Nanobody design against the late transcription coactivator

A phenylalanine stands out on one helix of the late transcription coactivator, our target, in a largely helical site of mixed oily and charged side chains. All structures and binding effects here are computed predictions rather than laboratory measurements.

Target sequence: MATENDKIEFSKRVEELAEAQGLSLLTACFEVADEQSVEEDQIHSHIHPVLKEKIRMEAISNRVLRVEQENNLDFLFNQ

Starting nanobody: EVQLVESGGGLVQTGGSLRLSCTASGSTLNLYYMGWYRQVPGTQYELVAGIFSDGSADYEDSVKGRFTISRDNAKNTLYLQMNSLKPEDTGMYYCAGAARDLRDFSWGQGTQVTVSS

Computed backbone of the complex, before any changes:
């Protein structure tokens, strides 16, 4: 279904939108899918392997940030 | 909001096997992406394997051929079959998931896997 060029163009747009609007890459994937009328069950086939890896690593960044925020809040409220 | 609960961890000898489970519950149960991550406390998190709602799966090179990720959408459960375990597989294993309605990743509390030499 998606060609290599389709994946590259979709994924480039995802990264551009994420940066421009301060969105996570995952959220930007959904927004670009809406722009390009890509059905939800087809999104993963439009994501270039490099972008897939970035999204999976984004989960790690999200975890690190959330733990740091929780530790800071615990410190302020519990000590 | 979704809760993820991992289970199946434990102590096992080198060459052994474990099967991890992660059950999702909450208002958003159709998770687009689920993955297993691991960490030795004090170190960076490492991606282990990820799977999308259509069953498309990817693995970190160090676990390919030994680990199998799968999901049962009817039970909202993610699995990780870990075979041929090595001491370097030791760590806290976390389930993470994402859905369109969440706009972010949800993480479980983790299950400890310890592989003795």
């Amino acid at each position: 279904m998606a060609t290599e060029n389709d994946k590259i163009e979709f994924s480039k747009r995802v990264e551009e939108l994420a940066e421009a609007q301060g969105l996570s890459l995952l959220t930007a994937c959904f927004e670009v899918a809406d722009e390009q009328s890509v059905e939800e069950d087809q999104i993963h086939s439009h994501i270039h392997p490099v972008l897939k890896e970035k999204i999976r690593m984004e989960a790690i960044s999200n975890r690190v940030l959330r733990v740091e925020q929780e530790n800071n809040l615990d410190f302020l409220f519990n000590q | 909001e979704v809760q993820l609960v991992e289970s199946g961890g434990g102590l096992v000898q080198t060459g052994g096997s474990l099967r991890l489970s992660c059950t999702a519950s909450g208002s958003t149960l159709n998770l687009y992406y689920m993955g297993w991550y691991r960490q030795v406390p004090g170190t960076q998190y490492e991606l282990v394997a990820g799977i999308f709602s259509d069953g498309s799966a990817d693995y970190e090179d160090s676990v390919k051929g030994r680990f199998t990720i799968s999901r049962d959408n009817a039970k909202n459960t993610l699995y990780l079959q870990m075979n041929s375990l090595k001491p370097e597989d030791t760590g806290m294993y976390y389930c993470a998931g994402a859905a369109r309605d969440l706009r972010d990743f949800s993480w479980g509390q983790g299950t400890q896997v310890t592989v003795s030499s």

Numbering is sequential along each chain, not by an antibody scheme. Every replacement is in the nanobody, whose binding loops are CDR1, CDR2 and CDR3. Each candidate is built from and compared with the best design so far.

The starting nanobody cannot be placed reliably on the target, so F52 in CDR2 has no known partners. Does F52Q bring a predicted gain, loss or no change? A loss. The placement remains uncertain, leaving no contacts to explain it.

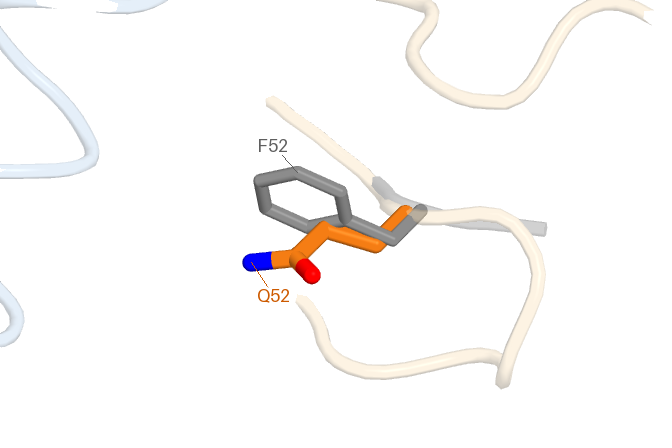
F52Q with the old binder laid onto the new pose; close-ups show old side chains gray, new ones orange and target residues blue, though none is near enough here. Throughout, dashed lines are the polar contacts of just the one model drawn; a bond that most other predictions lack is treated as absent in the text.

Y32 in CDR1 likewise has no assignable contacts. Is Y32F a predicted improvement or regression? An improvement, and it is kept. The nanobody now docks convincingly, with F32 against target L26, F30, I43, H44 and I47. This mostly oily patch probably prefers a ring without tyrosine's polar hydroxyl.

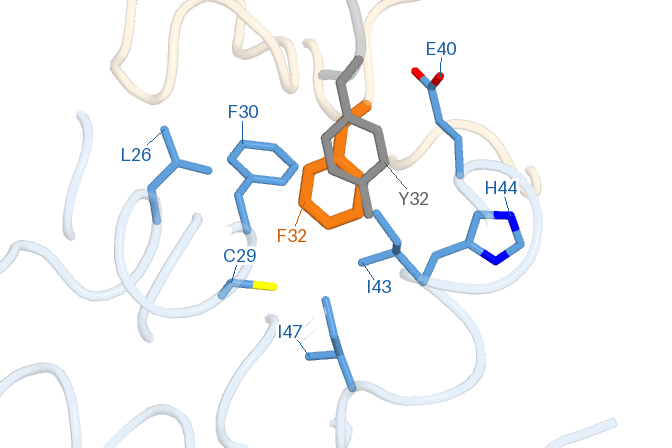
Y32F with target L26, F30, I43, H44 and I47.

With F32 on that patch, which way does F32R move predicted binding? Downward. Reliable docking disappears, plausibly because a charged side chain is costly to bury among hydrocarbons.

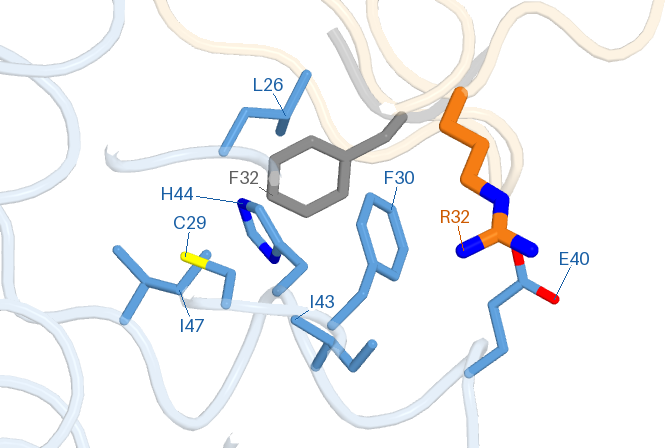
F32R with target L26, F30, I43, H44 and I47.

In CDR2, S53 grazes target H44, while D58 rests on target R56 near the similarly charged E53. True or false: S53M with D58Q boosts predicted affinity? False; it stays about level, and neither is kept. M53 still only grazes H44. Q58 stays on R56 and hydrogen-bonds to E53, with no evident net benefit.

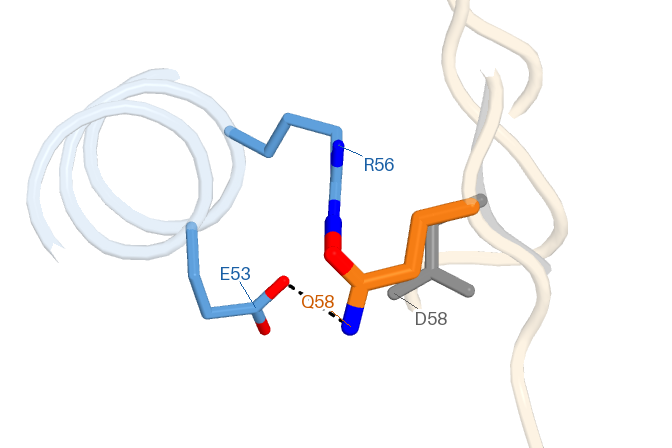
D58Q with target E53 and R56.

A98 in CDR3 lies against target L26. Gain, loss or no change from A98G? A predicted gain, carried forward. G98 hardly reaches L26, and contacts rearrange: nanobody D58 gains a salt bridge to target R56, while nanobody D54 loses one to target K52. Removing the methyl may let the loop settle more comfortably.

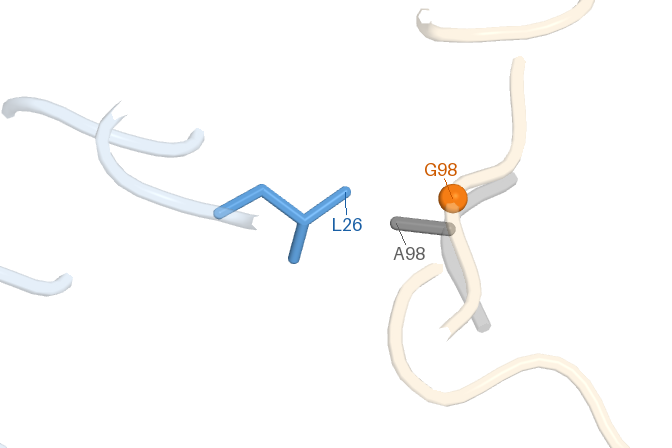
A98G with target L26.

F32 still covers target L26, F30, I43, H44 and I47. Is F32I an improvement or a regression? A predicted regression. I32 retains only L26 and F30, suggesting that oiliness is insufficient without the ring's breadth.

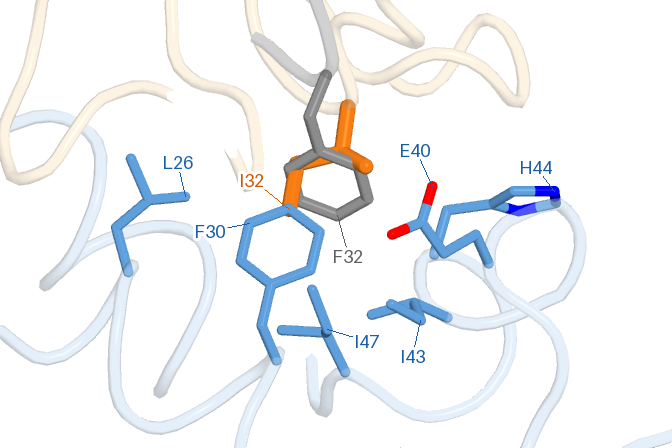
F32I with target L26, F30, I43, H44 and I47.

R100 in CDR3 leans on target F30 and forms salt bridges with target D34 and E40. In which direction does R100V send predicted binding? Downward. V100 keeps only F30, although nanobody R103 gains a salt bridge to target E31. The cause could be the missing charge, valine's branched shape, or both.

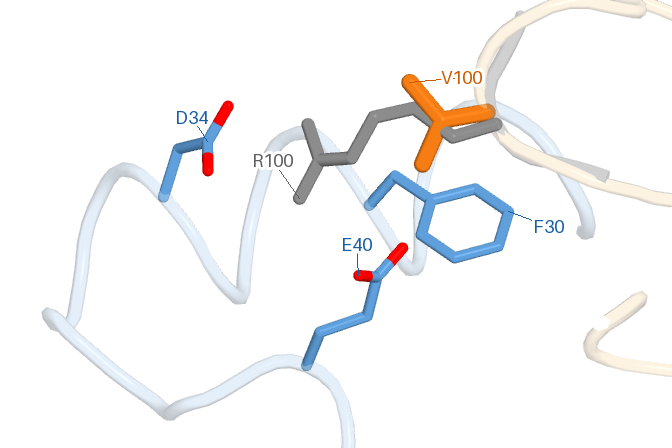
R100V with target F30, D34 and E40.

F52 rests on target K52 and I55, and its neighbor D54 hydrogen-bonds to target H44. True or false: F52Q with D54N raises predicted affinity? False; it falls. Both new residues touch H44, but that hydrogen bond and the K52 and I55 contacts vanish. Nanobody framework residues Y37 and L47 also lose contacts. Reduced nonpolar packing may matter, though the replacements cannot be judged separately.

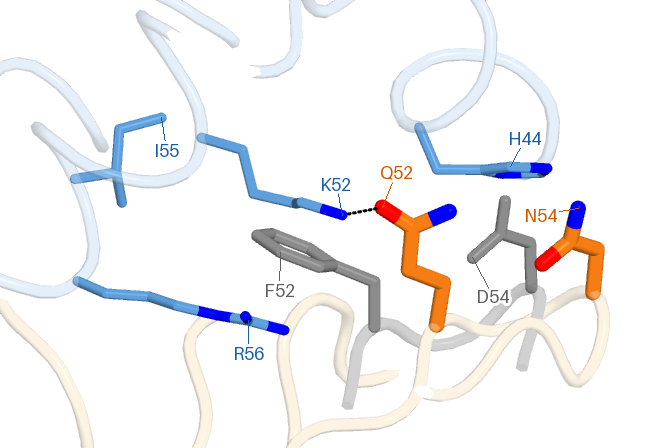
F52Q and D54N with target H44, K52, I55 and R56.

A99 in CDR3 brushes target L26 and F30, while R100 touches F30 and pairs with the acids D34 and E40. Gain, loss or no change from A99K with R100W? A predicted loss. K99 only skims L26, and W100 keeps F30 without the salt bridges. Added bulk may suit this loop poorly, but either replacement could be responsible.

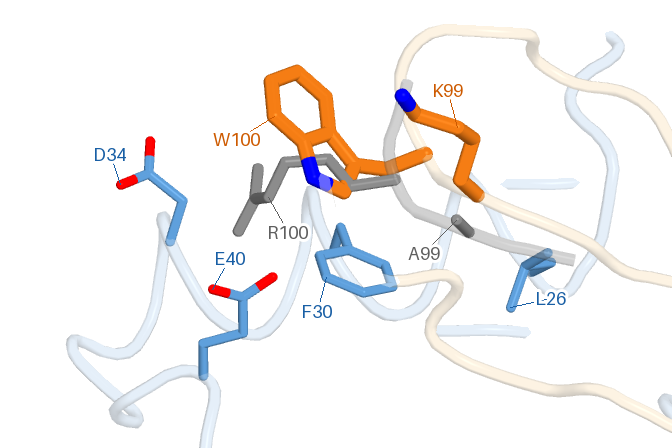
A99K and R100W with target L26, F30, D34 and E40.

In CDR2, S56 hydrogen-bonds to target K52, and D58 forms a salt bridge with target R56 near the acidic E53. Is S56D with D58Y an improvement or a regression? A predicted improvement, and both are kept. D56 forms a salt bridge with K52, while Y58 lies against R56 without repelling E53. Moving the negative charge toward the lysine may help, though the credit cannot be divided.

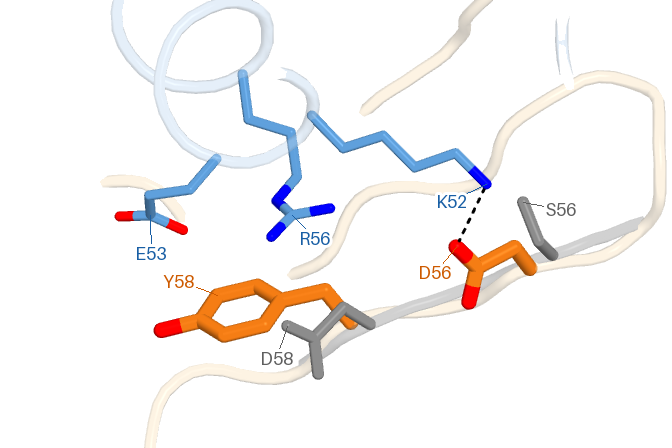
S56D and D58Y with target K52, E53 and R56.

L29 in CDR1 makes no consistent target contact, and D54 now simply rests on target H44. Which way does L29F with D54S move predicted binding? Sharply downward. No dependable pose emerges, so contacts cannot show which replacement is responsible.

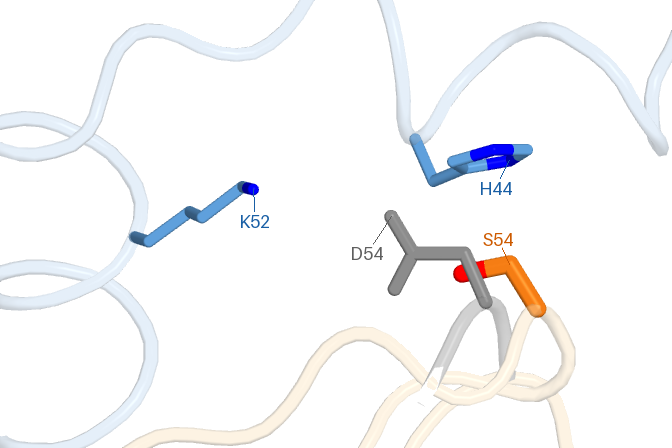
D54S with target H44 and K52.

D56 pairs with target K52, while F105 in CDR3 nestles against target L26, E58, A59 and N62. True or false: D56N with F105L boosts predicted affinity? False; it drops steeply, and docking becomes unreliable. Losing either the charge or the ring could contribute.

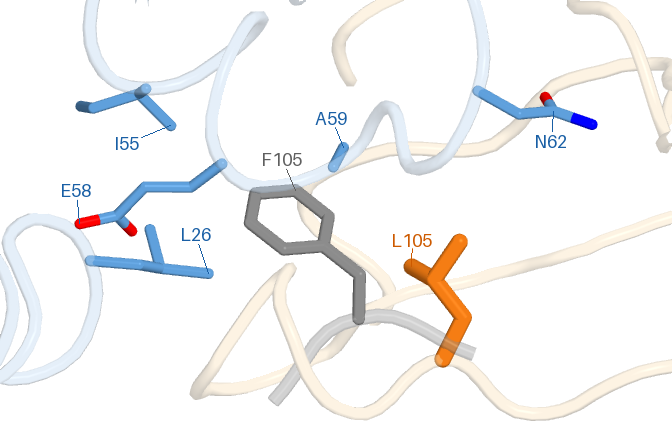
F105L with target L26, I55, E58, A59 and N62.

L29 has no lasting partner on the target. Gain, loss or no change from L29F alone? A large predicted loss. F29 finds no partner either, but the nanobody shifts, and its Y33 and Y37 lose their contacts with target R56. Leucine may support the shape of CDR1, and this replacement could by itself explain its earlier pair's decline.

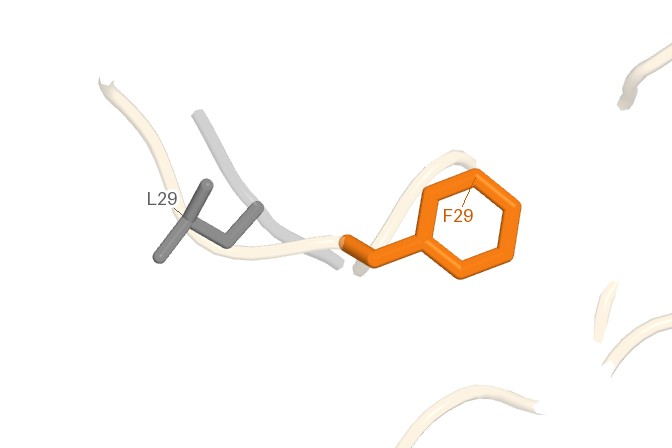
L29F with the old binder laid onto the new pose and no target residue near enough to draw.

G98 sits just within reach of target L26. Is G98L an improvement or a regression? A large predicted regression, with no trustworthy placement. Since glycine also beats alanine, there is probably little room for a side chain here.

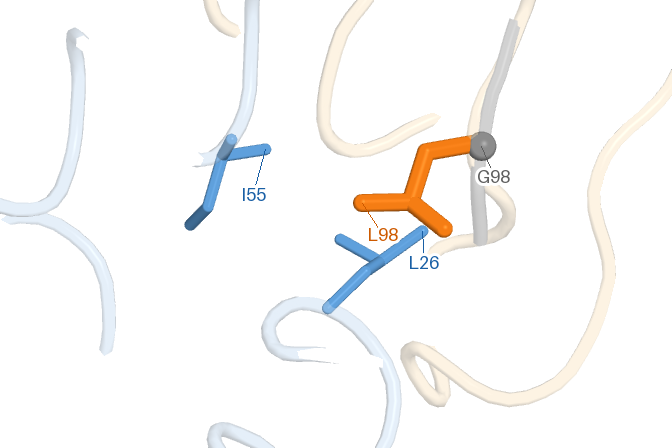
G98L laid onto the earlier design's pose, with target L26 and I55.

N30 in CDR1 has no regular contact with the target. Which way does N30T move predicted binding? Neither way appreciably, and it is set aside. T30 also stays off the interface, which probably explains the tolerance.

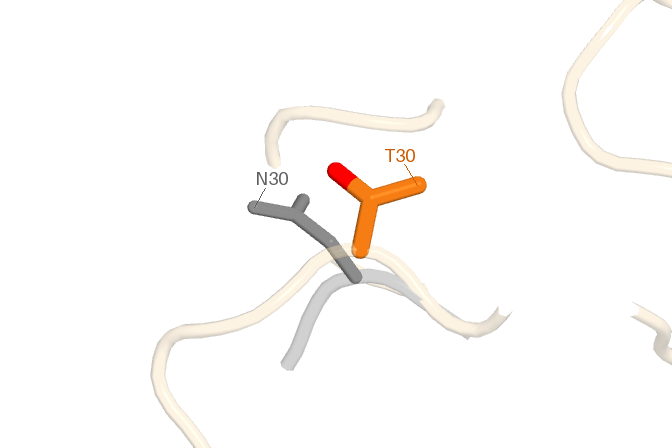
N30T, with no target residue near enough to draw.

F105 touches target L26, E58, A59 and N62. True or false: F105L alone raises predicted affinity? False; it falls sharply. L105 makes no stable contact, the nanobody moves, and its F32 loses target I47. The ring apparently anchors the pose, and its removal could suffice to explain the earlier result with D56N.

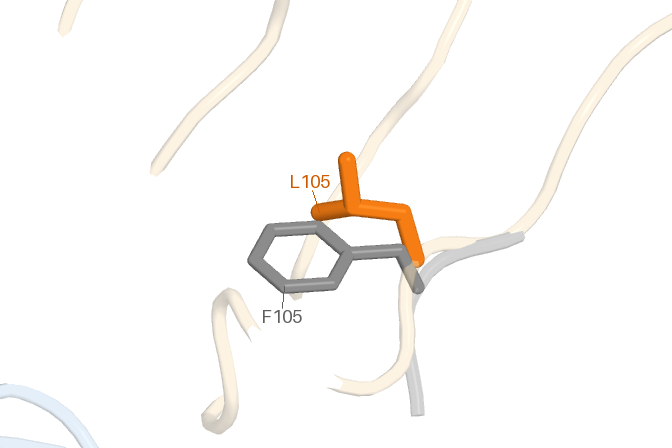
F105L with the old binder laid onto the new pose and no target residue near enough to draw.

F52 lies against target K52 and I55. Gain, loss or no change from F52L? A large predicted loss, leaving the docking uncertain. Together with the glutamine results, this suggests that a flat ring best covers the isoleucine and the lysine's hydrocarbon stem.

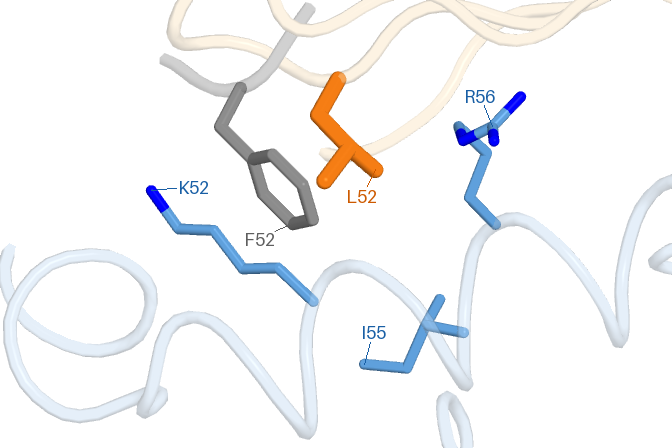
F52L with target K52, I55 and R56.

N30 remains off the interface, and D54 rests on target H44. Is N30T with D54S an improvement or a regression? A predicted improvement, and both are kept. T30 stays clear of the target, S54 adds a hydrogen bond to H44, and nanobody F105 gains a backbone hydrogen bond with target R66. Because N30T alone is neutral, the small hydroxyl-bearing serine is the likelier contributor, though it is never tested singly.

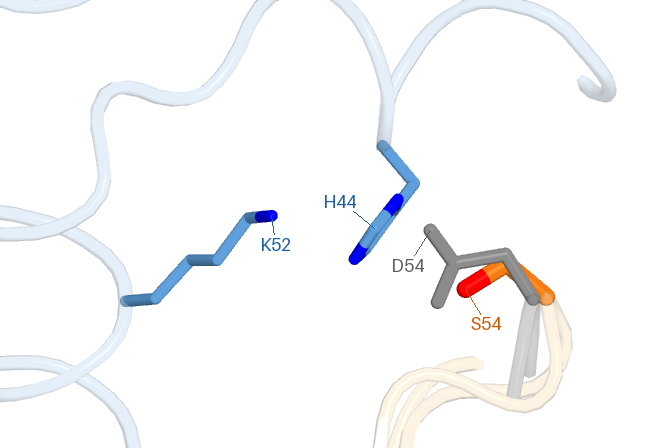
D54S with target H44 and K52.

R100 still leans on target F30 and bridges to target D34 and E40. In which direction does R100G move predicted binding? It stays about level, so arginine remains. G100 merely brushes target L26, T27 and F30. The salt bridges thus appear dispensable in this design, and the earlier losses may reflect awkward side chains, although the contacts do not settle this.

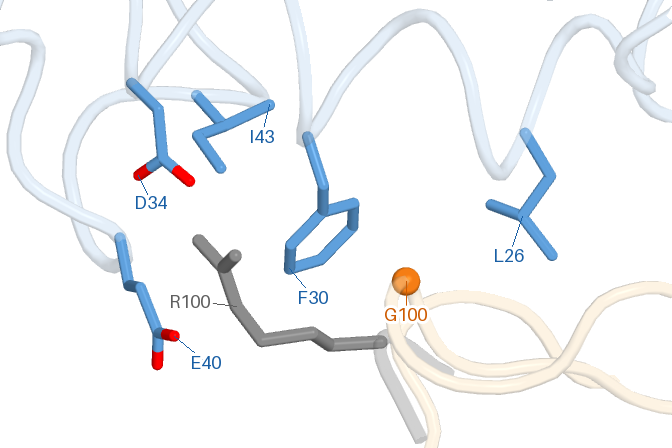
R100G with target L26, F30, D34, E40 and I43.

The best design overall carries N30T, Y32F, D54S, S56D, D58Y and A98G. It is predicted to bind far better than the start, with a confidently modelled interface.

Final nanobody: EVQLVESGGGLVQTGGSLRLSCTASGSTLTLFYMGWYRQVPGTQYELVAGIFSSGDAYYEDSVKGRFTISRDNAKNTLYLQMNSLKPEDTGMYYCAGGARDLRDFSWGQGTQVTVSS

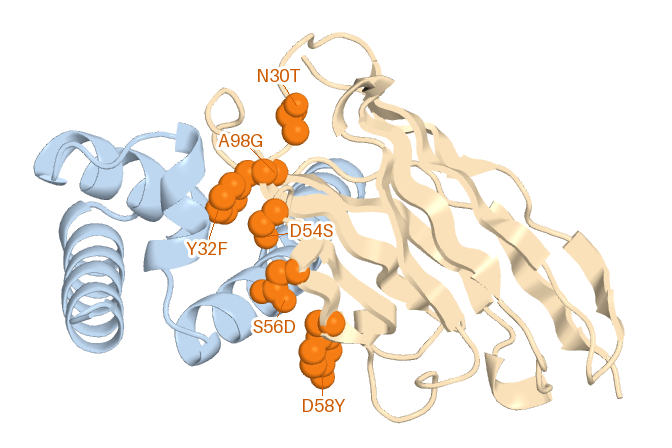
The final complex, target pale blue and nanobody pale orange, with side chains that differ from the start as orange spheres.

The predictions favor phenylalanine at nanobody positions 32, 52 and 105. F32 covers the oily patch around target L26 and F30, F52 meets target H44, K52 and I55, and F105 reaches from target L26 to N62. Nanobody framework residues Y37, Y45, L47 and W107, never varied, extend the interface along the target helix from R56 to V64.

In CDR2, the predictions favor a small hydrogen-bonding residue at 54 beside target H44, and an acid at 56 facing target K52 together with tyrosine at 58 on target R56. In CDR3 they favor glycine at 98 and accept arginine or glycine at 100. They argue against aliphatic or polar substitutes for the three phenylalanines, bulk at 98, valine at 100, and a ring in place of nanobody L29, which matters despite making no consistent contact with the target.